Client: The target is a GNAT family acetyltransferase from Bacillota: MEFKEETSRIVLLDEGKEIGEITWSTDGGDGLIVEHTGVDGTYRGQGLAGKLVAEVVAYARRNDKKIIPVCSYAKKEFERTPDYEDVWKK

The starting design is an antibody Fv: VH: QVQLQQWGAGLLKPSETLSLTCAVYGGSKFPYEVSWIRQPPGKGLEWIGEIDDDGNSIYNPSLKSRVTMSVDTSKNQFSLKVSSVTAADTAVYFCARGQDSARNMAVWGKGTTVTVSS VL: QSVLTQPPSASGTPGQRVSISCSGSSSFLENYLVWWYQQLPGTAPKLLIFYNKLRPSGVPDRFSGSKSGTSASLAISGLRSEDEADYYCAAMSYSPFDIVFGTGTKVTVL

Backbone model:
């Protein structure tokens, strides 16, 4: 499995098949509004949504951005992951 | 292009259970949360709650005790039930969802009018 | 339960600018993103503004949103007869989680 950065999206691929995504918009400043985290139903139960959130956190750190977690998955991940506090734009 | 089609019972007696269904056609490869919103005659919009395709639901705190949502992922159908209805539950009921982002409710069903006899 | 208050009505003549306020408790909107919806008579709402000021594709730039402190505003410049509708702000709260719609504003084009 591999992650692929696209414009305002990170895709999770399994042998070239898109099996998950995390998407965002900008707030016009340094904020990435994370608005969708989705995983293919046949791939659930493997922690892949959490890995997608981790990837957008790494992306934000590399690009000096902060994250506004609007979608339910991202919100839960940020609430339970103290390491993400430095990129959480409240 | 995402489209939402709604159906369900429109005329109820007090104490009955309201049951509505929303089917999602088209859209992105990965599903979004579906919200239900109602609008009493001549009044404003009230969010009822949302449900994702895993069946995780969040309800309006003021309605939580009477509301249940479910999903049939094989059919992309989202259901709303409101128990113990009264005349105050008379409204147009909409389902809505995002198209390119969660909670940016860009796609709405046409609405289902529900009347609870007084 | 949080309430977002809007004026019940607003009016203008064609070509004018109309502004609609949306206000909550003193601290409510300060921390929340704001949406705006247009509802033409007999139809479902249409998303006009998201994340305080962004427009979906197909919404003309004469619709603009802003947020300052505990208040948000929708402005309609170059008012047209087809803008006659009900307008609702909305905000998302986190504790408890809720989506709150404003009380609604009927815009009349004179």
């Amino acid at each position: 499995m591999e992650f692929k950065e696209e414009t305002s999206r990170i895709v999770l691929l399994d042998e070239g098949k898109e099996i998950g995504e995390i998407t965002w918009s900008t707030d016009g400043g340094d904020g990435l509004i994370v608005e969708h985290t989705g995983v293919d139903g046949t791939y659930r139960g493997q922690g892949l949504a959490g890995k997608l959130v981790a990837e957008v956190v790494a992306y934000a750190r590399r690009n000096d951005k902060k994250i506004i977690p609007v979608c339910s998955y991202a919100k839960k991940e940020f609430e339970r992951t103290p390491d993400y506090e430095d990129v959480w734009k409240k | 292009q995402v489209q939402l089609q709604q159906w369900g019972a429109g005329l109820l007696k007090p104490s009955e259970t309201l049951s509505l269904t929303c089917a999602v056609y088209g859209g992105s490869k990965f599903p979004y949360e579906v919200s239900w919103i109602r609008q009493p005659p001549g009044k404003g919009l009230e969010w009822i709650g949302e449900i994702d395709d895993d069946g995780n639901s969040i309800y309006n705190p003021s309605l939580k005790s009477r509301v249940t949502m479910s999903v049939d992922t094989s059919k992309n159908q989202f259901s709303l039930k409101v128990s113990s209805v009264t005349a105050a539950d008379t409204a147009v009921y909409f389902c809505a969802r995002g198209q390119d982002s969660a909670r940016n409710m860009a796609v709405w069903g046409k609405g289902t009018t529900v009347t609870v006899s007084s | 339960q949080s309430v977002l208050t809007q004026p019940p009505s607003a009016s203008g003549t064609p070509g004018q600018r109309v502004s609609i306020s949306c206000s909550g408790s003193s601290s409510f909107l300060e921390n929340y993103l704001v949406w705006w919806y247009q509802q033409l008579p007999g139809t479902a709402p249409k998303l006009l503004i998201f994340y305080n000021k962004l427009r979906p594709s197909g919404v003309p730039d004469r619709f603009s949103g802003s947020k300052s402190g505990t208040s948000a505003s929708l402005a309609i410049s170059g008012l047209r007869s087809e803008d006659e509708a009900d307008y609702y702000c909305a905000a998302m709260s986190y504790s408890p989680f809720d989506i709150v719609f404003g009380t609604g504003t009927k815009v009349t084009v004179l």

Where does it sit on the target?

Consultant: It lies across several strands and the neighbouring loops and helix. Heavy-chain F30 covers target I19 to E21, H36 and G38 to D40, while heavy-chain D54 pairs with target R44. The third loops of both antibody chains meet near target V70. Numbering is sequential along each chain, with no antibody scheme applied. All structures and outcomes here are predictions, and none rests on a binding measurement.

Client: The first trial is light-chain M92->L. The methionine, in CDR-L3, rests against target V70. How does leucine fare?

Consultant: It is predicted to improve binding, and this becomes the working design. The antibody shifts, and leucine only grazes target V70, so the contacts do not explain the gain.

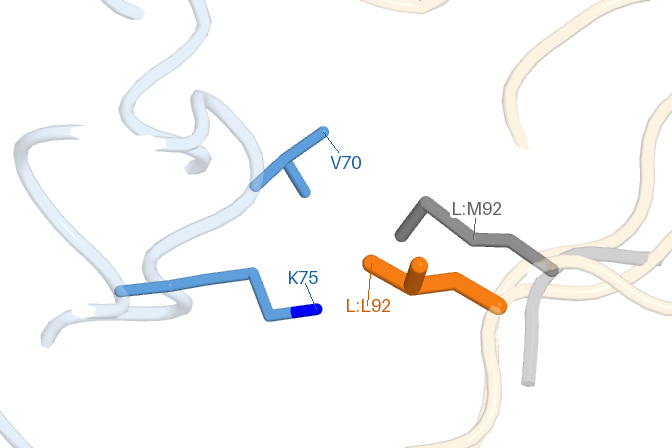
Light-chain M92->L near target V70 and K75, with the old side chain gray, the new one orange and target residues blue. Dashes in these pictures mark polar contacts in a single prediction; a bond that most other predictions lack is treated as absent in the text.

Client: What about heavy-chain P31->R? This CDR-H1 proline lightly touches target H36, V39 and R44.

Consultant: The variant is predicted to bind worse, so proline stays. The pose moves, and arginine ends up near the likewise positive target R44. Losing proline's rigidity may unsettle the loop, with repulsion perhaps adding to the cost.

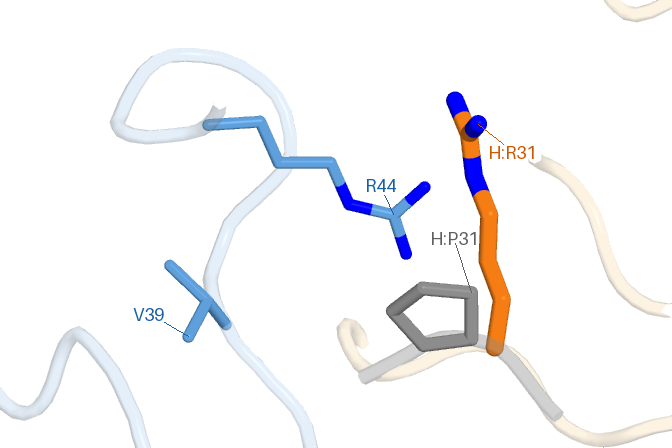
Heavy-chain P31->R beside target V39 and R44.

Client: And light-chain L92->G, removing the leucine that skims target V70?

Consultant: That is predicted to impair binding, and leucine is kept. No reliable pose emerges. Glycine has no side chain to fill space and frees the backbone, so it may leave CDR-L3 poorly supported.

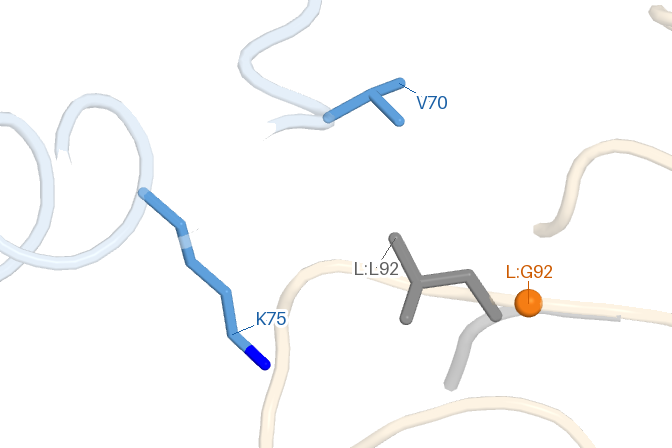
Light-chain L92->G with target V70 and K75.

Client: Next is heavy-chain A102->R in CDR-H3. The alanine lies against target C71, and its backbone hydrogen-bonds to that of target E35.

Consultant: This is predicted to be very harmful, so alanine remains. The variant cannot be placed with confidence. Where backbones approach so closely, there is probably little room for arginine.

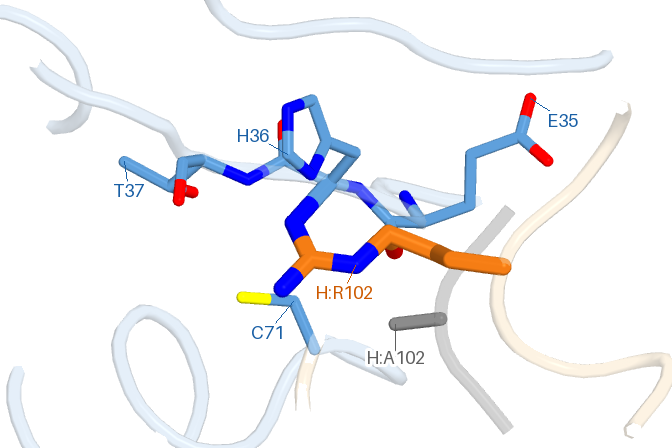
Heavy-chain A102->R among target E35, H36, T37 and C71.

Client: Heavy-chain E33, in CDR-H1, sits against target S72 and hydrogen-bonds to its side chain and backbone. What does E33->Y do?

Consultant: It is predicted to impair binding severely, and glutamate is retained. There is no trustworthy pose to inspect, but a bulky aromatic ring is unlikely to reproduce the way a carboxylate accepts those hydrogen bonds.

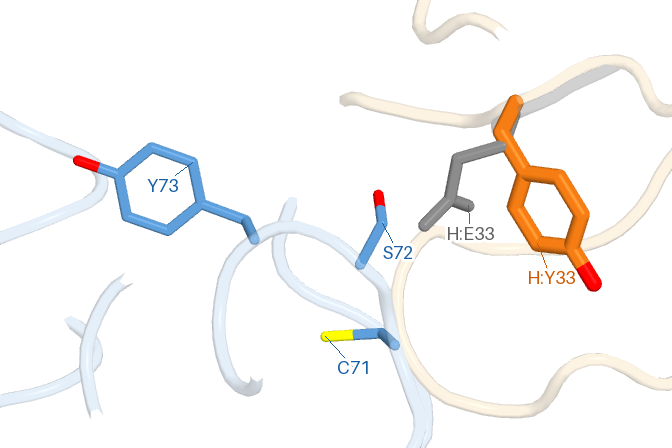
Heavy-chain E33->Y laid onto the earlier design's pose, near target C71, S72 and Y73.

Client: How about light-chain F97->W? The phenylalanine, in CDR-L3, leans on target K75.

Consultant: The replacement is predicted to be harmless but no real help, so the working design keeps phenylalanine. Tryptophan reaches target S72 as well as K75, while the pose shifts and heavy-chain F30 loses contact with target E18. The gain and loss may cancel.

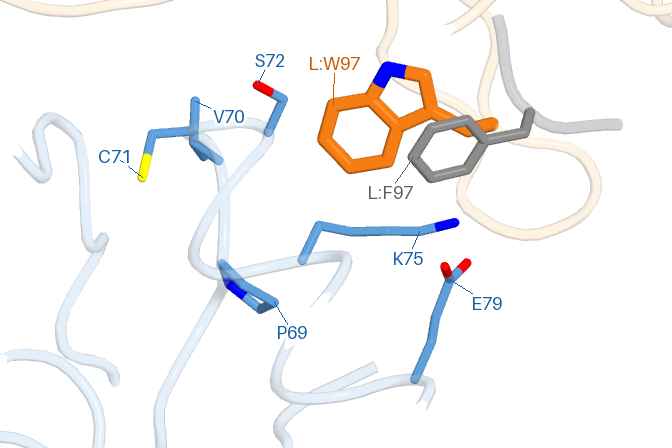
Light-chain F97->W with target P69 to S72, K75 and E79.

Client: The next trial combines heavy-chain F30->S/P31->R/S57->T. F30 spreads over target E18 to E21, H36 and G38 to D40. P31 brushes target H36, V39 and R44, and S57, in CDR-H2, has no lasting contact.

Consultant: The combination is predicted to bind far worse and is dropped. It yields no dependable pose. Trading a broadly packed ring for a small polar serine is a plausible cause, but the trial does not isolate it, and P31->R is already unfavourable alone.

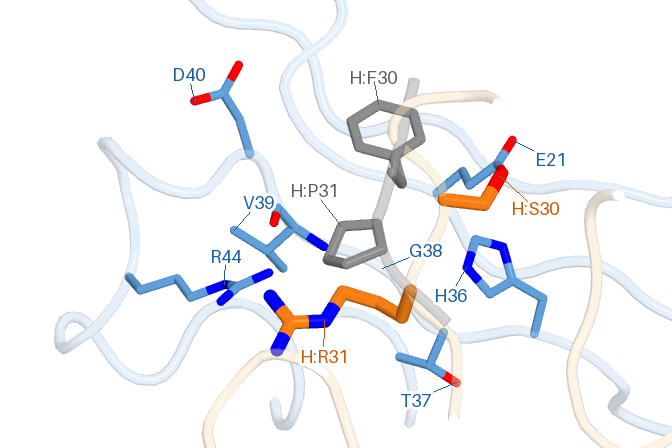
Heavy-chain F30->S/P31->R laid onto the earlier design's pose, with target E21, H36 to D40 and R44.

Client: What of heavy-chain I58->N/R103->S together with light-chain S95->R? I58, in CDR-H2, grazes target S72. R103, in CDR-H3, lies on target V70 and hydrogen-bonds to its backbone. S95, in CDR-L3, has no consistent partner.

Consultant: This variant is predicted to bind far better, and all three replacements enter the working design. Light-chain R95 forms a salt bridge with target E85, hydrogen-bonds to the backbone of target W88, and lies along W88 and K90. Heavy-chain S103 meets target E35, while heavy-chain N58 makes no stable contact.

The antibody also repositions: heavy-chain E50 gains a salt bridge with target K75, and light-chain L92 and F97 settle against target V70 and W88, respectively. The new charge pairs may well help, though no single replacement can take the credit.

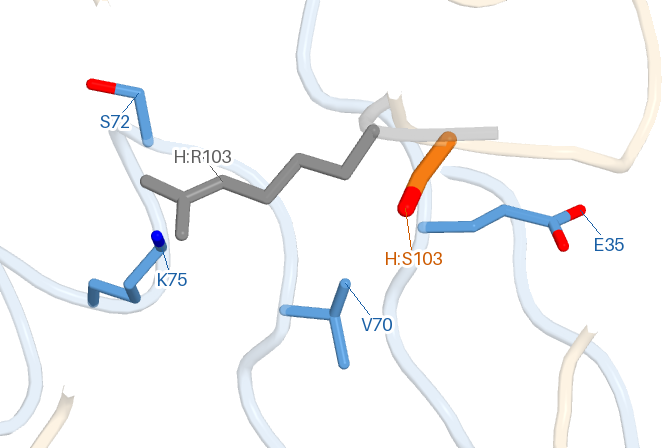
Heavy-chain R103->S with target E35, V70, S72 and K75.

Client: Then comes light-chain Y94->F/R95->S/F97->L, all in CDR-L3. Y94 contacts target I68 and K89, and its backbone hydrogen-bonds to target W88. R95 holds target E85, W88 and K90, and F97 touches target P69, K75, E79 and W88.

Consultant: Together they are predicted to impair binding greatly, and none is kept. In the light chain, F94 rests on target P69 and W88, L97 retains only target K75 and E79, and S95 loses the arginine's contacts. That fits an important role for the salt bridge, but the changes to the aromatic residues could matter too.

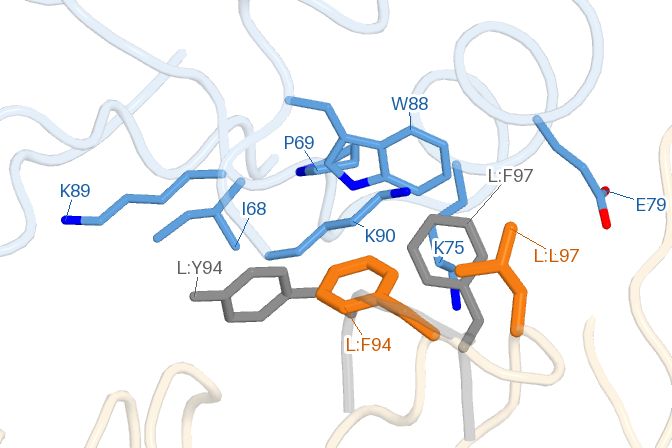
Light-chain Y94->F/F97->L among target I68, P69, K75, E79 and W88 to K90.

Client: Heavy-chain S101, in CDR-H3, just reaches target S25 and E35. What happens with S101->R?

Consultant: It is predicted to be helpful and joins the working design. Arginine touches the same residues just as faintly, so the contacts offer no clear reason. Attraction to the acidic target E35 is one possibility.

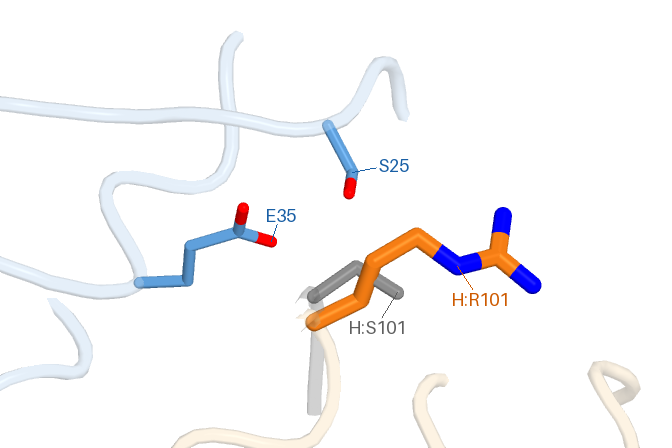
Heavy-chain S101->R near target S25 and E35.

Client: And heavy-chain D54->Y? This CDR-H2 aspartate sits against target R44 in a salt bridge.

Consultant: The variant is predicted to bind worse, so aspartate stays. Tyrosine instead contacts target A49 and Y73. The backbone of heavy-chain D53 hydrogen-bonds to target R44, and heavy-chain R101 gains a hydrogen bond to the target W24 backbone and a salt bridge with target E35. Apparently these do not repay the lost charge pair.

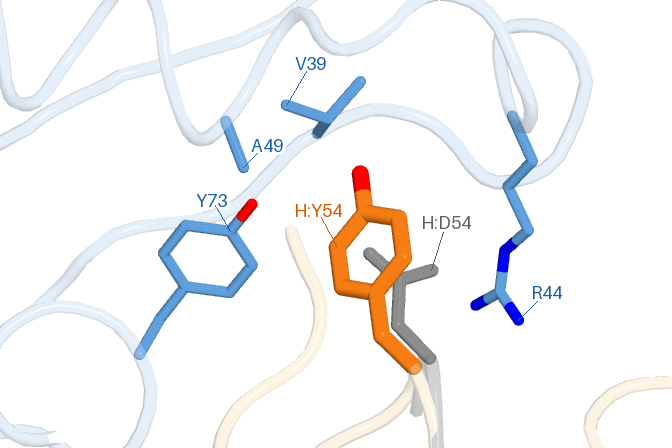
Heavy-chain D54->Y with target V39, R44, A49 and Y73.

Client: Heavy-chain E50, also in CDR-H2, forms a salt bridge with target K75. How does E50->A turn out?

Consultant: It is predicted to be very harmful and is discarded. Alanine has no persistent contact with the target. Light-chain L92 loses target K75, and light-chain N31 loses target K90. Heavy-chain E33 trades packing for a hydrogen bond at target S72, and light-chain Y51 picks up target E35. The glutamate probably both balances the lysine's charge and holds it in place for its neighbours.

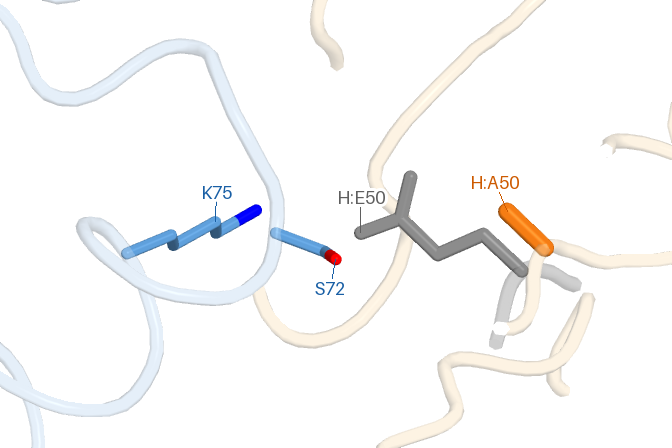
Heavy-chain E50->A beside target S72 and K75.

Client: What about heavy-chain E33->D/S57->T with light-chain F97->L? E33 touches target S72 and hydrogen-bonds to its backbone, the S57 backbone hydrogen-bonds to target K76, and F97 lies against target K75, E79 and W88.

Consultant: The set is predicted to impair binding, leaving the working design unchanged. Heavy-chain D33 keeps its hold on target S72 and adds a hydrogen bond, and heavy-chain R101 pairs with target E35. However, heavy-chain T57 only skims target K76. In the light chain, L97 loses target E79, L92 loses target K75, and Y94 loses its bond to target P69 and its packing against target W88. Looser CDR-L3 packing may be responsible, but the replacements cannot be judged separately.

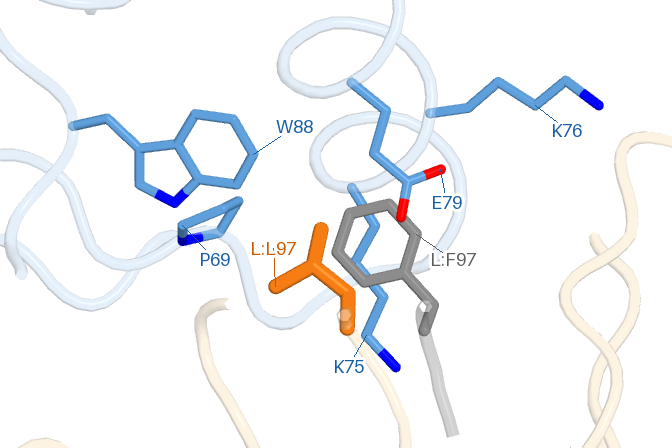
Light-chain F97->L with target P69, K75, K76, E79 and W88.

Client: Heavy-chain P31->R comes up again, now that the proline's backbone hydrogen-bonds to target H36. How does it do in this working design?

Consultant: Here the variant is predicted to bind far worse, and proline remains. Arginine preserves that bond and adds one to the target T37 backbone. Yet heavy-chain K29 loses its salt bridge with target E18, and heavy-chain F30 loses target E18 and I19. This suggests that proline positions the residues beside it.

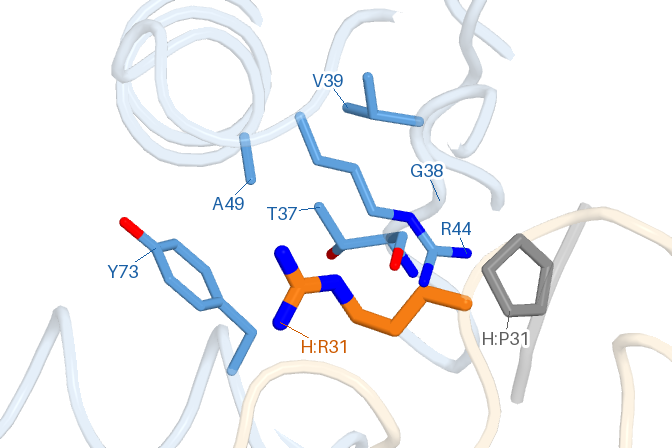
Heavy-chain P31->R among target T37 to V39, R44, A49 and Y73.

Client: And heavy-chain P31->N, replacing the same proline bonded to target H36?

Consultant: It is predicted to impair binding sharply and is not adopted. Asparagine keeps the bond, adds one to the target V39 backbone and touches target R44, but heavy-chain K29 again loses its salt bridge with target E18. Since a small neutral residue also fares badly, loop shape seems a better explanation than charge or bulk.

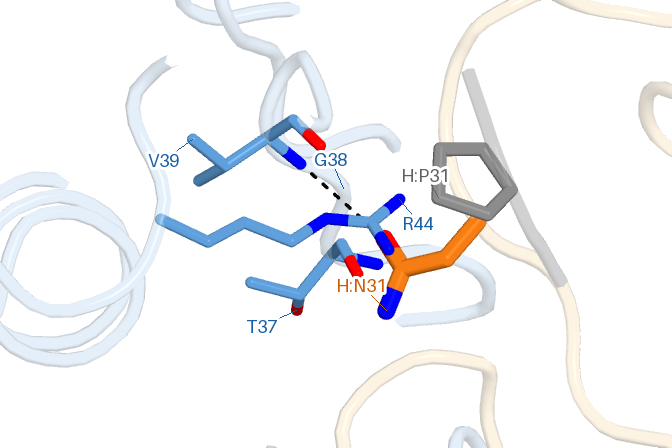
Heavy-chain P31->N near target T37, G38, V39 and R44.

Client: Which design is best overall?

Consultant: The one carrying heavy-chain I58->N/S101->R/R103->S and light-chain M92->L/S95->R. It is predicted to bind far better than the start, with a confidently modelled interface. Its sequence is: VH: QVQLQQWGAGLLKPSETLSLTCAVYGGSKFPYEVSWIRQPPGKGLEWIGEIDDDGNSNYNPSLKSRVTMSVDTSKNQFSLKVSSVTAADTAVYFCARGQDRASNMAVWGKGTTVTVSS VL: QSVLTQPPSASGTPGQRVSISCSGSSSFLENYLVWWYQQLPGTAPKLLIFYNKLRPSGVPDRFSGSKSGTSASLAISGLRSEDEADYYCAALSYRPFDIVFGTGTKVTVL

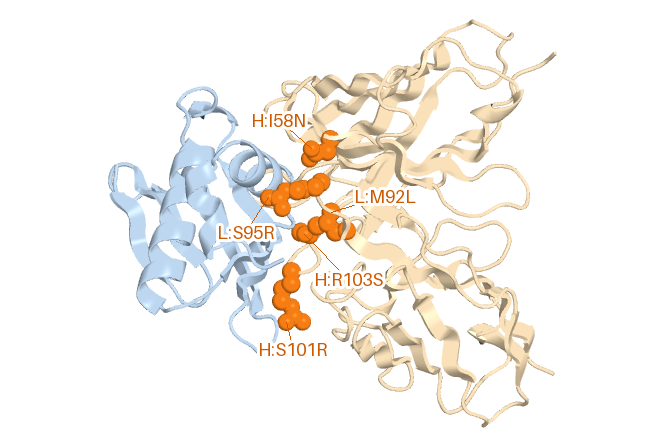
The whole final complex, with the target pale blue, the binder pale orange and side chains that differ from the start as orange spheres.

Client: So what does this target want from a binder?

Consultant: The predictions favour acidic side chains at heavy-chain 50 and 54, facing target K75 and R44, and a carboxylate at heavy-chain 33 for target S72. They favour arginine at heavy-chain 101, near target E35. Arginine at light-chain 95, facing target E85, and serine at heavy-chain 103 are also favoured, though the evidence comes only from combined replacements.

For packing, the favoured design keeps heavy-chain F30 across the target's strands, leucine at light-chain 92 by target V70 and K75, and aromatic rings at light-chain 94 and 97 around target W88.

The predictions argue against bulk at heavy-chain 33 or 102, glycine at light-chain 92, removing the salt bridges, and replacing heavy-chain P31. As that proline shows, a replacement can add contacts of its own and still be predicted to bind worse when its neighbours lose theirs.